# Shaping an antibody against RusA

An arginine in a loop just past a helix marks this site on the Holliday junction resolvase RusA, a prophage-encoded endonuclease. The site also includes two loop glutamates and a strand bearing neighbouring phenylalanines.

Target sequence: MNQTIEFFITMRVPTVTHQEKKVSVVNGKPHFYEPPELADARNKFETYFAPHRPEKPFTGTVRLMTKWLFPVTGKHRSGEYKATKPDTDNMIKLLKDVMTKLEFWGDDAQVASEITEKFWSDRQGIYVKIEKV

Starting antibody Fv: VH: QVQLVQSGAEVKKPGASVKVSCKAFGYTSTRYEIHWVRQAPGQGLEWVGWIYLKKGITRYAQKFQGRVTMTRDTSISTAYMELSRLRSDDTAVYYCARGPGSSHGNMVSWGQGTMVTVSS VL: DIQMTQSPSSVSASVGDRVTIACQASQYIFNNLNWYQQRPGKAPQLLIYKASNLQSGVPSRFSGSGSGTDFTLTINSLQPEDFATYYCQQSEDAAYTFGGGTKLEIK

Numbering runs sequentially along each chain. All structures and binding outcomes here are computed, not measured.

## The Arg53 loop and the aromatic strand

Round 1. What follows from changing heavy-chain Ser102 to Glu and light-chain Phe30 to Glu?

Prediction: A predicted loss, with no reliable binding geometry. The CDR-H3 serine rests against target Glu55, and the CDR-L1 ring against target Glu6, Phe7, Phe8 and Tyr127. Carboxylates may suit neither acidic neighbourhood.

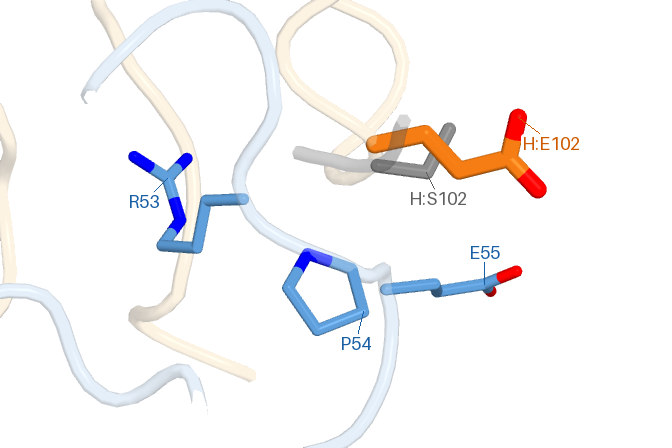
Heavy-chain Ser102 to Glu beside target Arg53, Pro54 and Glu55, with the old side chain gray, the new orange and the target blue. Only one of the repeated predictions is pictured each time, with dashes for its possible hydrogen bonds; some don't hold up in repeat predictions, and the text doesn't count them.

Round 2. How does heavy-chain Lys55 to Asp, in CDR-H2, fare?

Prediction: It is predicted to weaken binding. The lysine only grazes target Lys101 and the variant cannot be placed reliably, so contacts leave this unexplained.

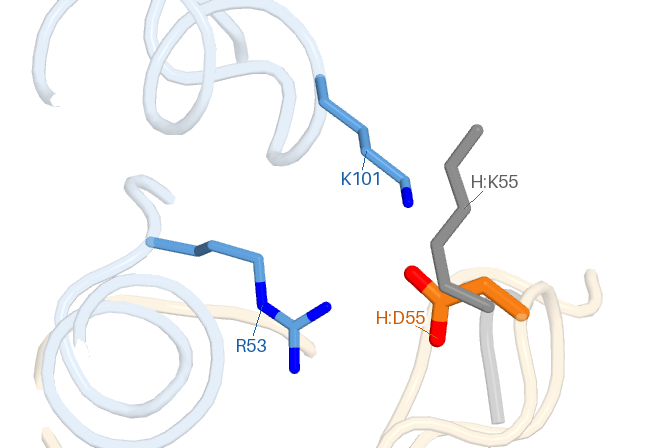
Heavy-chain Lys55 to Asp near target Arg53 and Lys101.

Round 3. What about heavy-chain Ser103 to Asp with light-chain Glu92 to Arg?

Prediction: The pair is predicted to destabilize the complex, leaving its arrangement uncertain. The serine touches target Ile5 and His52, while the CDR-L3 glutamate hydrogen-bonds to target Phe8's backbone. New charge or bulk may disturb either fit.

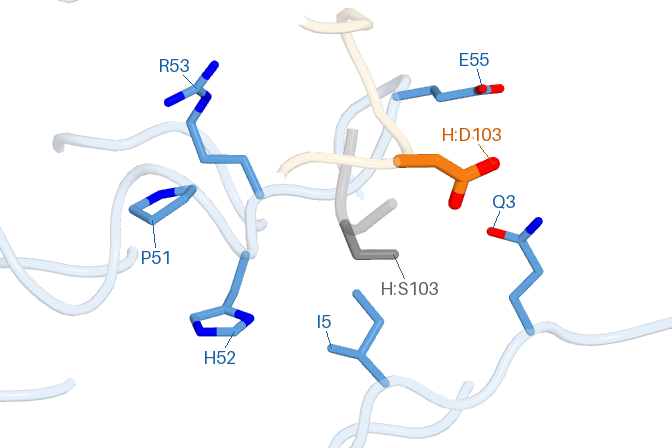
Heavy-chain Ser103 to Asp, overlaid on the earlier pose, near target Ile5, His52 and Arg53.

Round 4. How do light-chain Phe30 to Tyr and Glu92 to Val compare with the working design?

Prediction: They are predicted to impair binding, and no dependable pose emerges. Both original residues lie against target Phe7 and Phe8. Valine cannot make a side-chain hydrogen bond, though tyrosine's hydroxyl could also contribute.

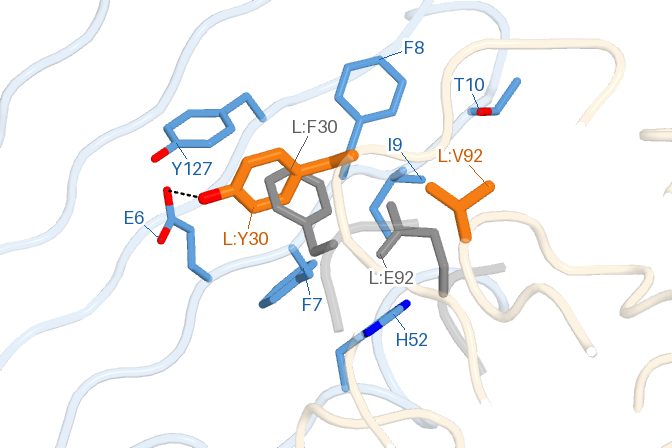
Light-chain Phe30 to Tyr and Glu92 to Val beside target Phe7, Phe8 and Tyr127.

Round 5. What comes of heavy-chain Lys54 to Arg and Ser103 to Glu?

Prediction: A predicted loss, without a trustworthy structure. The lysine forms a salt bridge with target Glu103. Arginine preserves that charge, so crowding at the serine's position is plausible, but neither replacement is isolated.

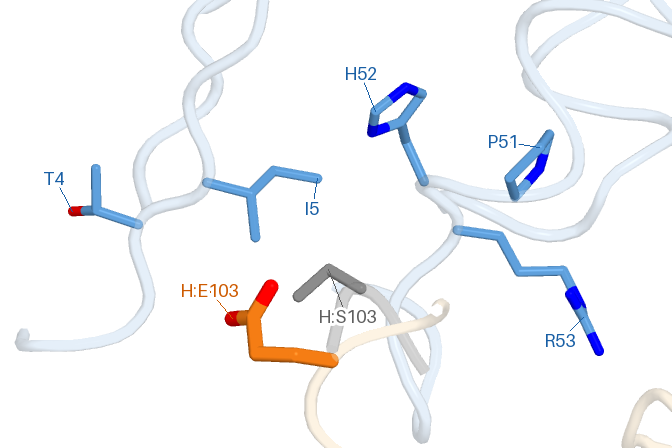
Heavy-chain Ser103 to Glu near target Ile5, His52 and Arg53.

Round 6. What do heavy-chain Trp50 to Tyr and light-chain Phe30 to Met do?

Prediction: Together they are predicted to be harmful, with placement unresolved. Tryptophan covers target Ala50 and Pro51, and phenylalanine covers the aromatic strand. Losing ring surface may loosen both patches.

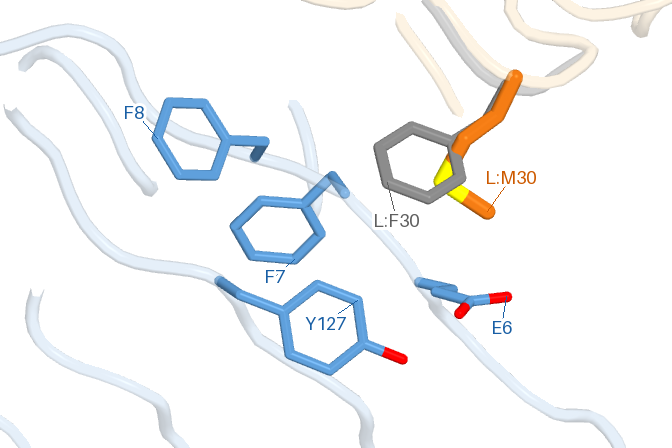
Light-chain Phe30 to Met, overlaid on the earlier pose, near target Phe7, Phe8 and Tyr127.

## The helix around Pro51 and its flanks

Round 7. What is the effect of light-chain Ala94 to Val, in CDR-L3?

Prediction: A large predicted gain, giving a new working design. Alanine touches target Tyr48 and Pro51, whereas valine touches only Pro51. Elsewhere, heavy-chain Lys55 gains a salt bridge to target Glu46, and light-chain Asn32 and Asp93 hydrogen-bond to the target's Glu6 backbone and Thr10, respectively. Light-chain Glu92 loses its backbone bond to target His52. The branched side chain may help by reseating the antibody.

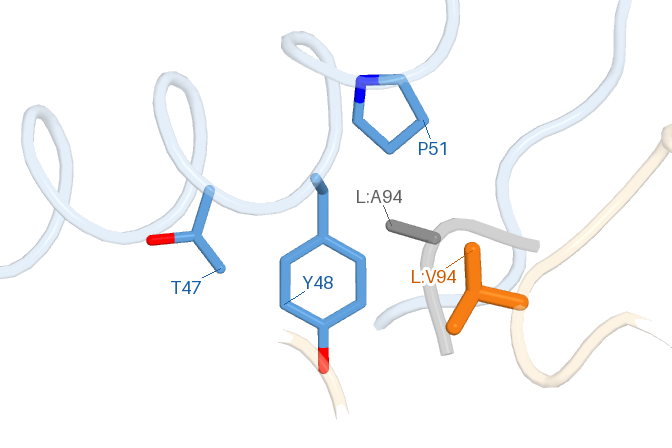
Light-chain Ala94 to Val beside target Thr47, Tyr48 and Pro51.

Round 8. How do heavy-chain Arg31 to Gln and light-chain Phe30 to Arg fare?

Prediction: They are predicted to weaken binding sharply, and the pose becomes uncertain. The CDR-H1 arginine pairs with target Glu103 and hydrogen-bonds to the target backbone at Pro54, Glu55 and Glu103. Glutamine lacks its charge, while the new arginine may fit the aromatic strand poorly.

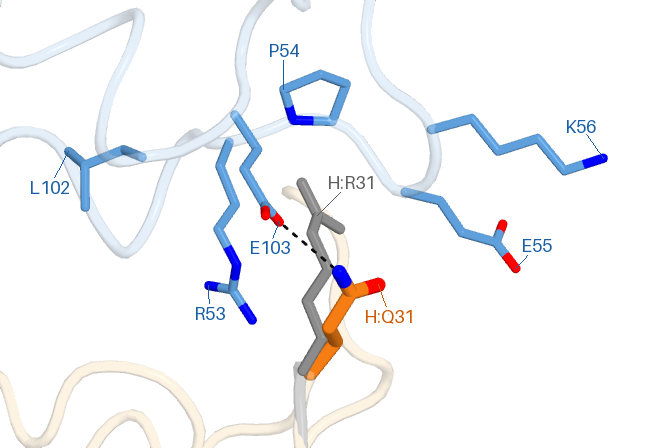
Heavy-chain Arg31 to Gln near target Pro54, Glu55 and Glu103.

Round 9. What follows from heavy-chain Glu33 to Leu with light-chain Glu92 to Gln?

Prediction: The pair is predicted to strengthen binding greatly, and both join the working design. Leucine trades a salt bridge with target Arg53 for packing against that residue and Pro51, whose hydrocarbon surfaces plausibly suit it. Glutamine gives up packing on target Phe7 and Phe8, keeps the Phe8 backbone bond and adds one to target Thr10. Heavy-chain Trp50 and Tyr52 gain contacts, although the bridge to target Glu46 disappears. The credit cannot be divided.

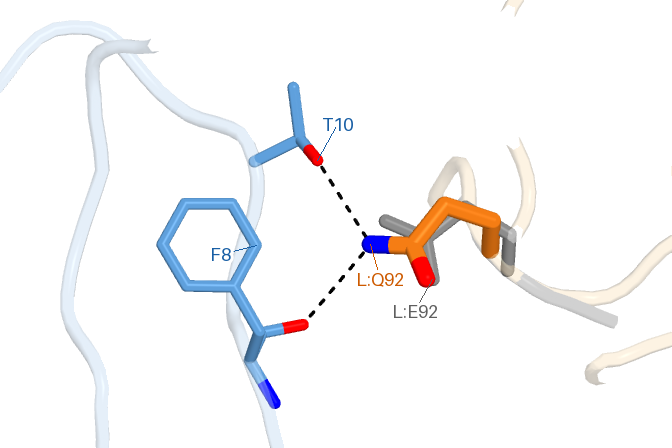
Light-chain Glu92 to Gln near target Phe8 and Thr10, with the old binder overlaid on the new pose.

Round 10. What about light-chain Val94 to Pro?

Prediction: A large predicted loss. Valine now rests on target Tyr48, but proline makes no lasting contact. Heavy-chain Leu33 and Ser102 also lose contacts with the target's Arg53 loop, suggesting that proline's backbone constraint shifts the wider interface.

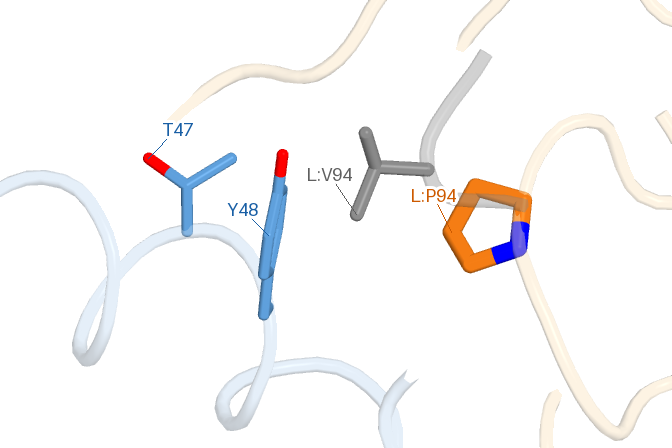
Light-chain Val94 to Pro beside target Thr47 and Tyr48.

## CDR-H3 and its neighbours

Round 11. What does heavy-chain Ser102 to Gly do?

Prediction: It is predicted to be harmless but no better, and is not kept. Glycine retains the backbone-to-backbone bond with target Arg53. Serine's bond to target Glu55 goes, perhaps offset by a new one from heavy-chain Gly101.

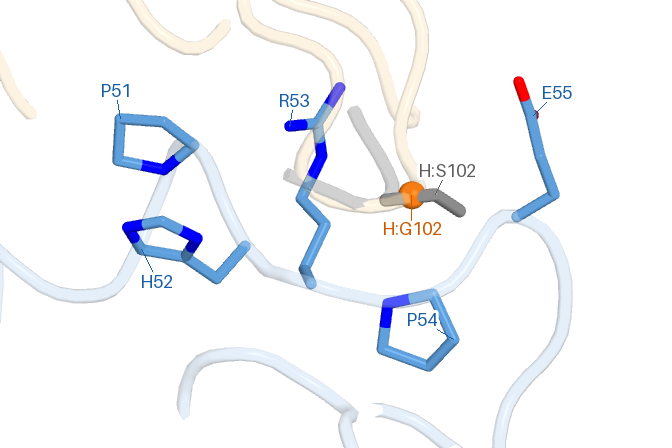
Heavy-chain Ser102 to Gly near target Arg53 and Glu55.

Round 12. How do heavy-chain Leu33 to Glu and Ser102 to Lys fare?

Prediction: They are predicted to destabilize the complex severely, leaving no credible pose. Removing leucine may sacrifice packing on target Pro51 and Arg53, and lysine may crowd the loop where serine hydrogen-bonds.

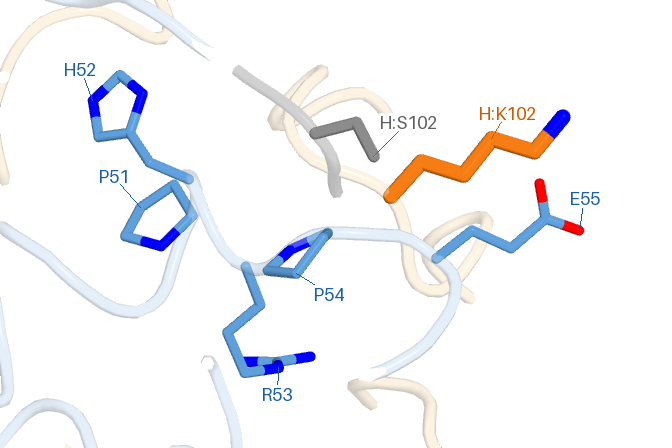
Heavy-chain Ser102 to Lys near target His52, Arg53 and Glu55.

Round 13. What comes of heavy-chain Ser102 to Gly with Gly105 to Leu?

Prediction: A predicted loss. Leucine reaches target His52 from a previously unengaged position, but heavy-chain Ser103 loses its hold on target Pro51 and His52, and the new glycine merely brushes the loop. Since that glycine alone appears neutral, leucine probably displaces its neighbours.

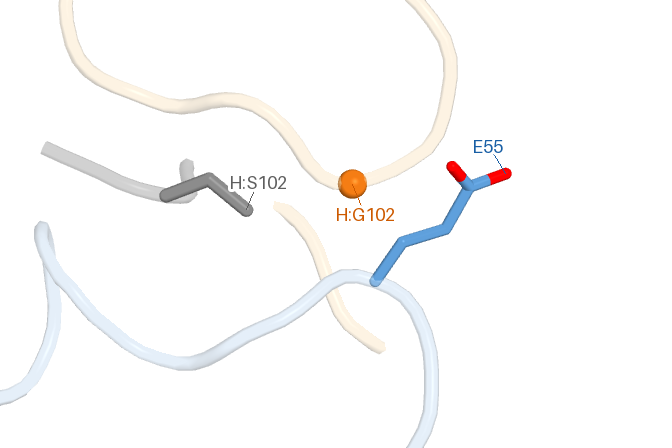
Heavy-chain Ser102 to Gly near target Glu55, with the old binder overlaid on the new pose.

Round 14. What about heavy-chain Leu33 to Gln with light-chain Phe30 to Leu?

Prediction: This is predicted to impair binding greatly, with no settled geometry. Glutamine brings polarity where leucine meets target Pro51 and Arg53, and the ring against target Phe8 is removed. Either could matter.

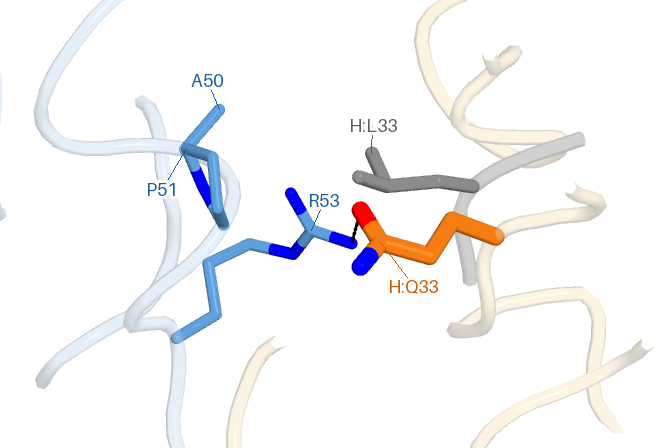
Heavy-chain Leu33 to Gln beside target Ala50, Pro51 and Arg53.

Round 15. What do heavy-chain Gly101 to Ser and light-chain Phe30 to Asp do?

Prediction: They are predicted to be harmful. Serine engages target Arg53 and Glu55 where glycine makes little contact, and aspartate exchanges packing on target Phe8 for a salt bridge with target Arg123. However, heavy-chain Ser102 and Ser103 lose hydrogen bonds. The new contacts apparently do not repay those lost.

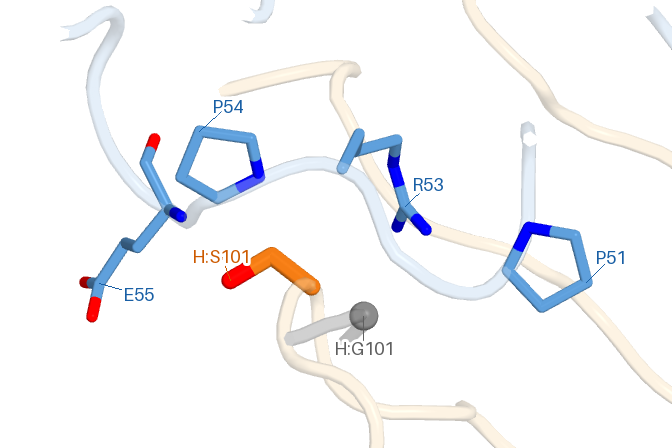
Heavy-chain Gly101 to Ser near target Pro51, Arg53 and Glu55.

## CDR-H2 and the Lys101 patch

Round 16. How do heavy-chain Lys55 to Leu and Ser102 to Gly fare?

Prediction: They are predicted to improve binding, and both enter the working design. Leucine settles against target Lys101, which lysine only skims. Glycine keeps the backbone bond to target Arg53, heavy-chain Gly101 takes over bonding to target Glu55, and heavy-chain Arg31 gains packing on target Glu103. Given round 11, leucine probably drives the gain, perhaps by covering the target lysine's hydrocarbon stem.

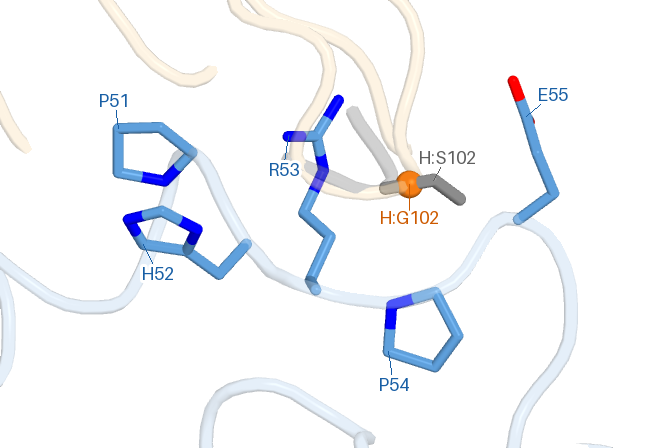
Heavy-chain Ser102 to Gly beside target Arg53, Pro54 and Glu55.

Round 17. What is the effect of heavy-chain Leu55 to Phe?

Prediction: Predicted binding is essentially unchanged, so leucine stays. The ring keeps contact with target Lys101 and adds target Leu102, without evident benefit.

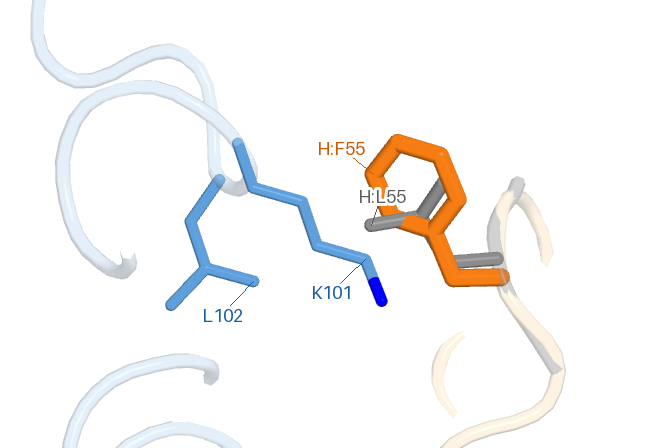
Heavy-chain Leu55 to Phe beside target Lys101 and Leu102.

## The whole interface

The best design comes from round 16 and shows a large predicted gain over the start. It carries heavy-chain Glu33 to Leu, Lys55 to Leu and Ser102 to Gly, plus light-chain Glu92 to Gln and Ala94 to Val.

Final sequence: VH: QVQLVQSGAEVKKPGASVKVSCKAFGYTSTRYLIHWVRQAPGQGLEWVGWIYLKLGITRYAQKFQGRVTMTRDTSISTAYMELSRLRSDDTAVYYCARGPGGSHGNMVSWGQGTMVTVSS VL: DIQMTQSPSSVSASVGDRVTIACQASQYIFNNLNWYQQRPGKAPQLLIYKASNLQSGVPSRFSGSGSGTDFTLTINSLQPEDFATYYCQQSQDVAYTFGGGTKLEIK

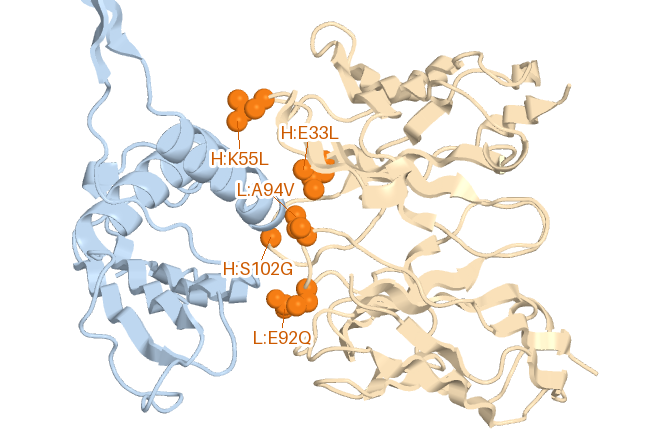
The final complex, with the target pale blue, the binder pale orange and changed side chains as orange spheres.

Around target Pro51 and Arg53, the predictions favor nonpolar and aromatic packing from heavy-chain Leu33, Trp50 and Tyr52. Positive heavy-chain Arg31 and Lys54 pair with target Glu103, while leucine or phenylalanine at heavy-chain position 55 covers target Lys101. Small CDR-H3 residues allow close hydrogen bonding along target His52 to Glu55.

On the light chain, they favor Phe30 against target Phe8, a neutral amide at position 92 bonding to the target strand, and valine at position 94 beside target Tyr48. They disfavor proline at light-chain position 94 and aspartate at heavy-chain position 55. Adding charge or bulk to CDR-H3, or replacing light-chain Phe30, also looks unfavorable, although that evidence comes only from paired replacements.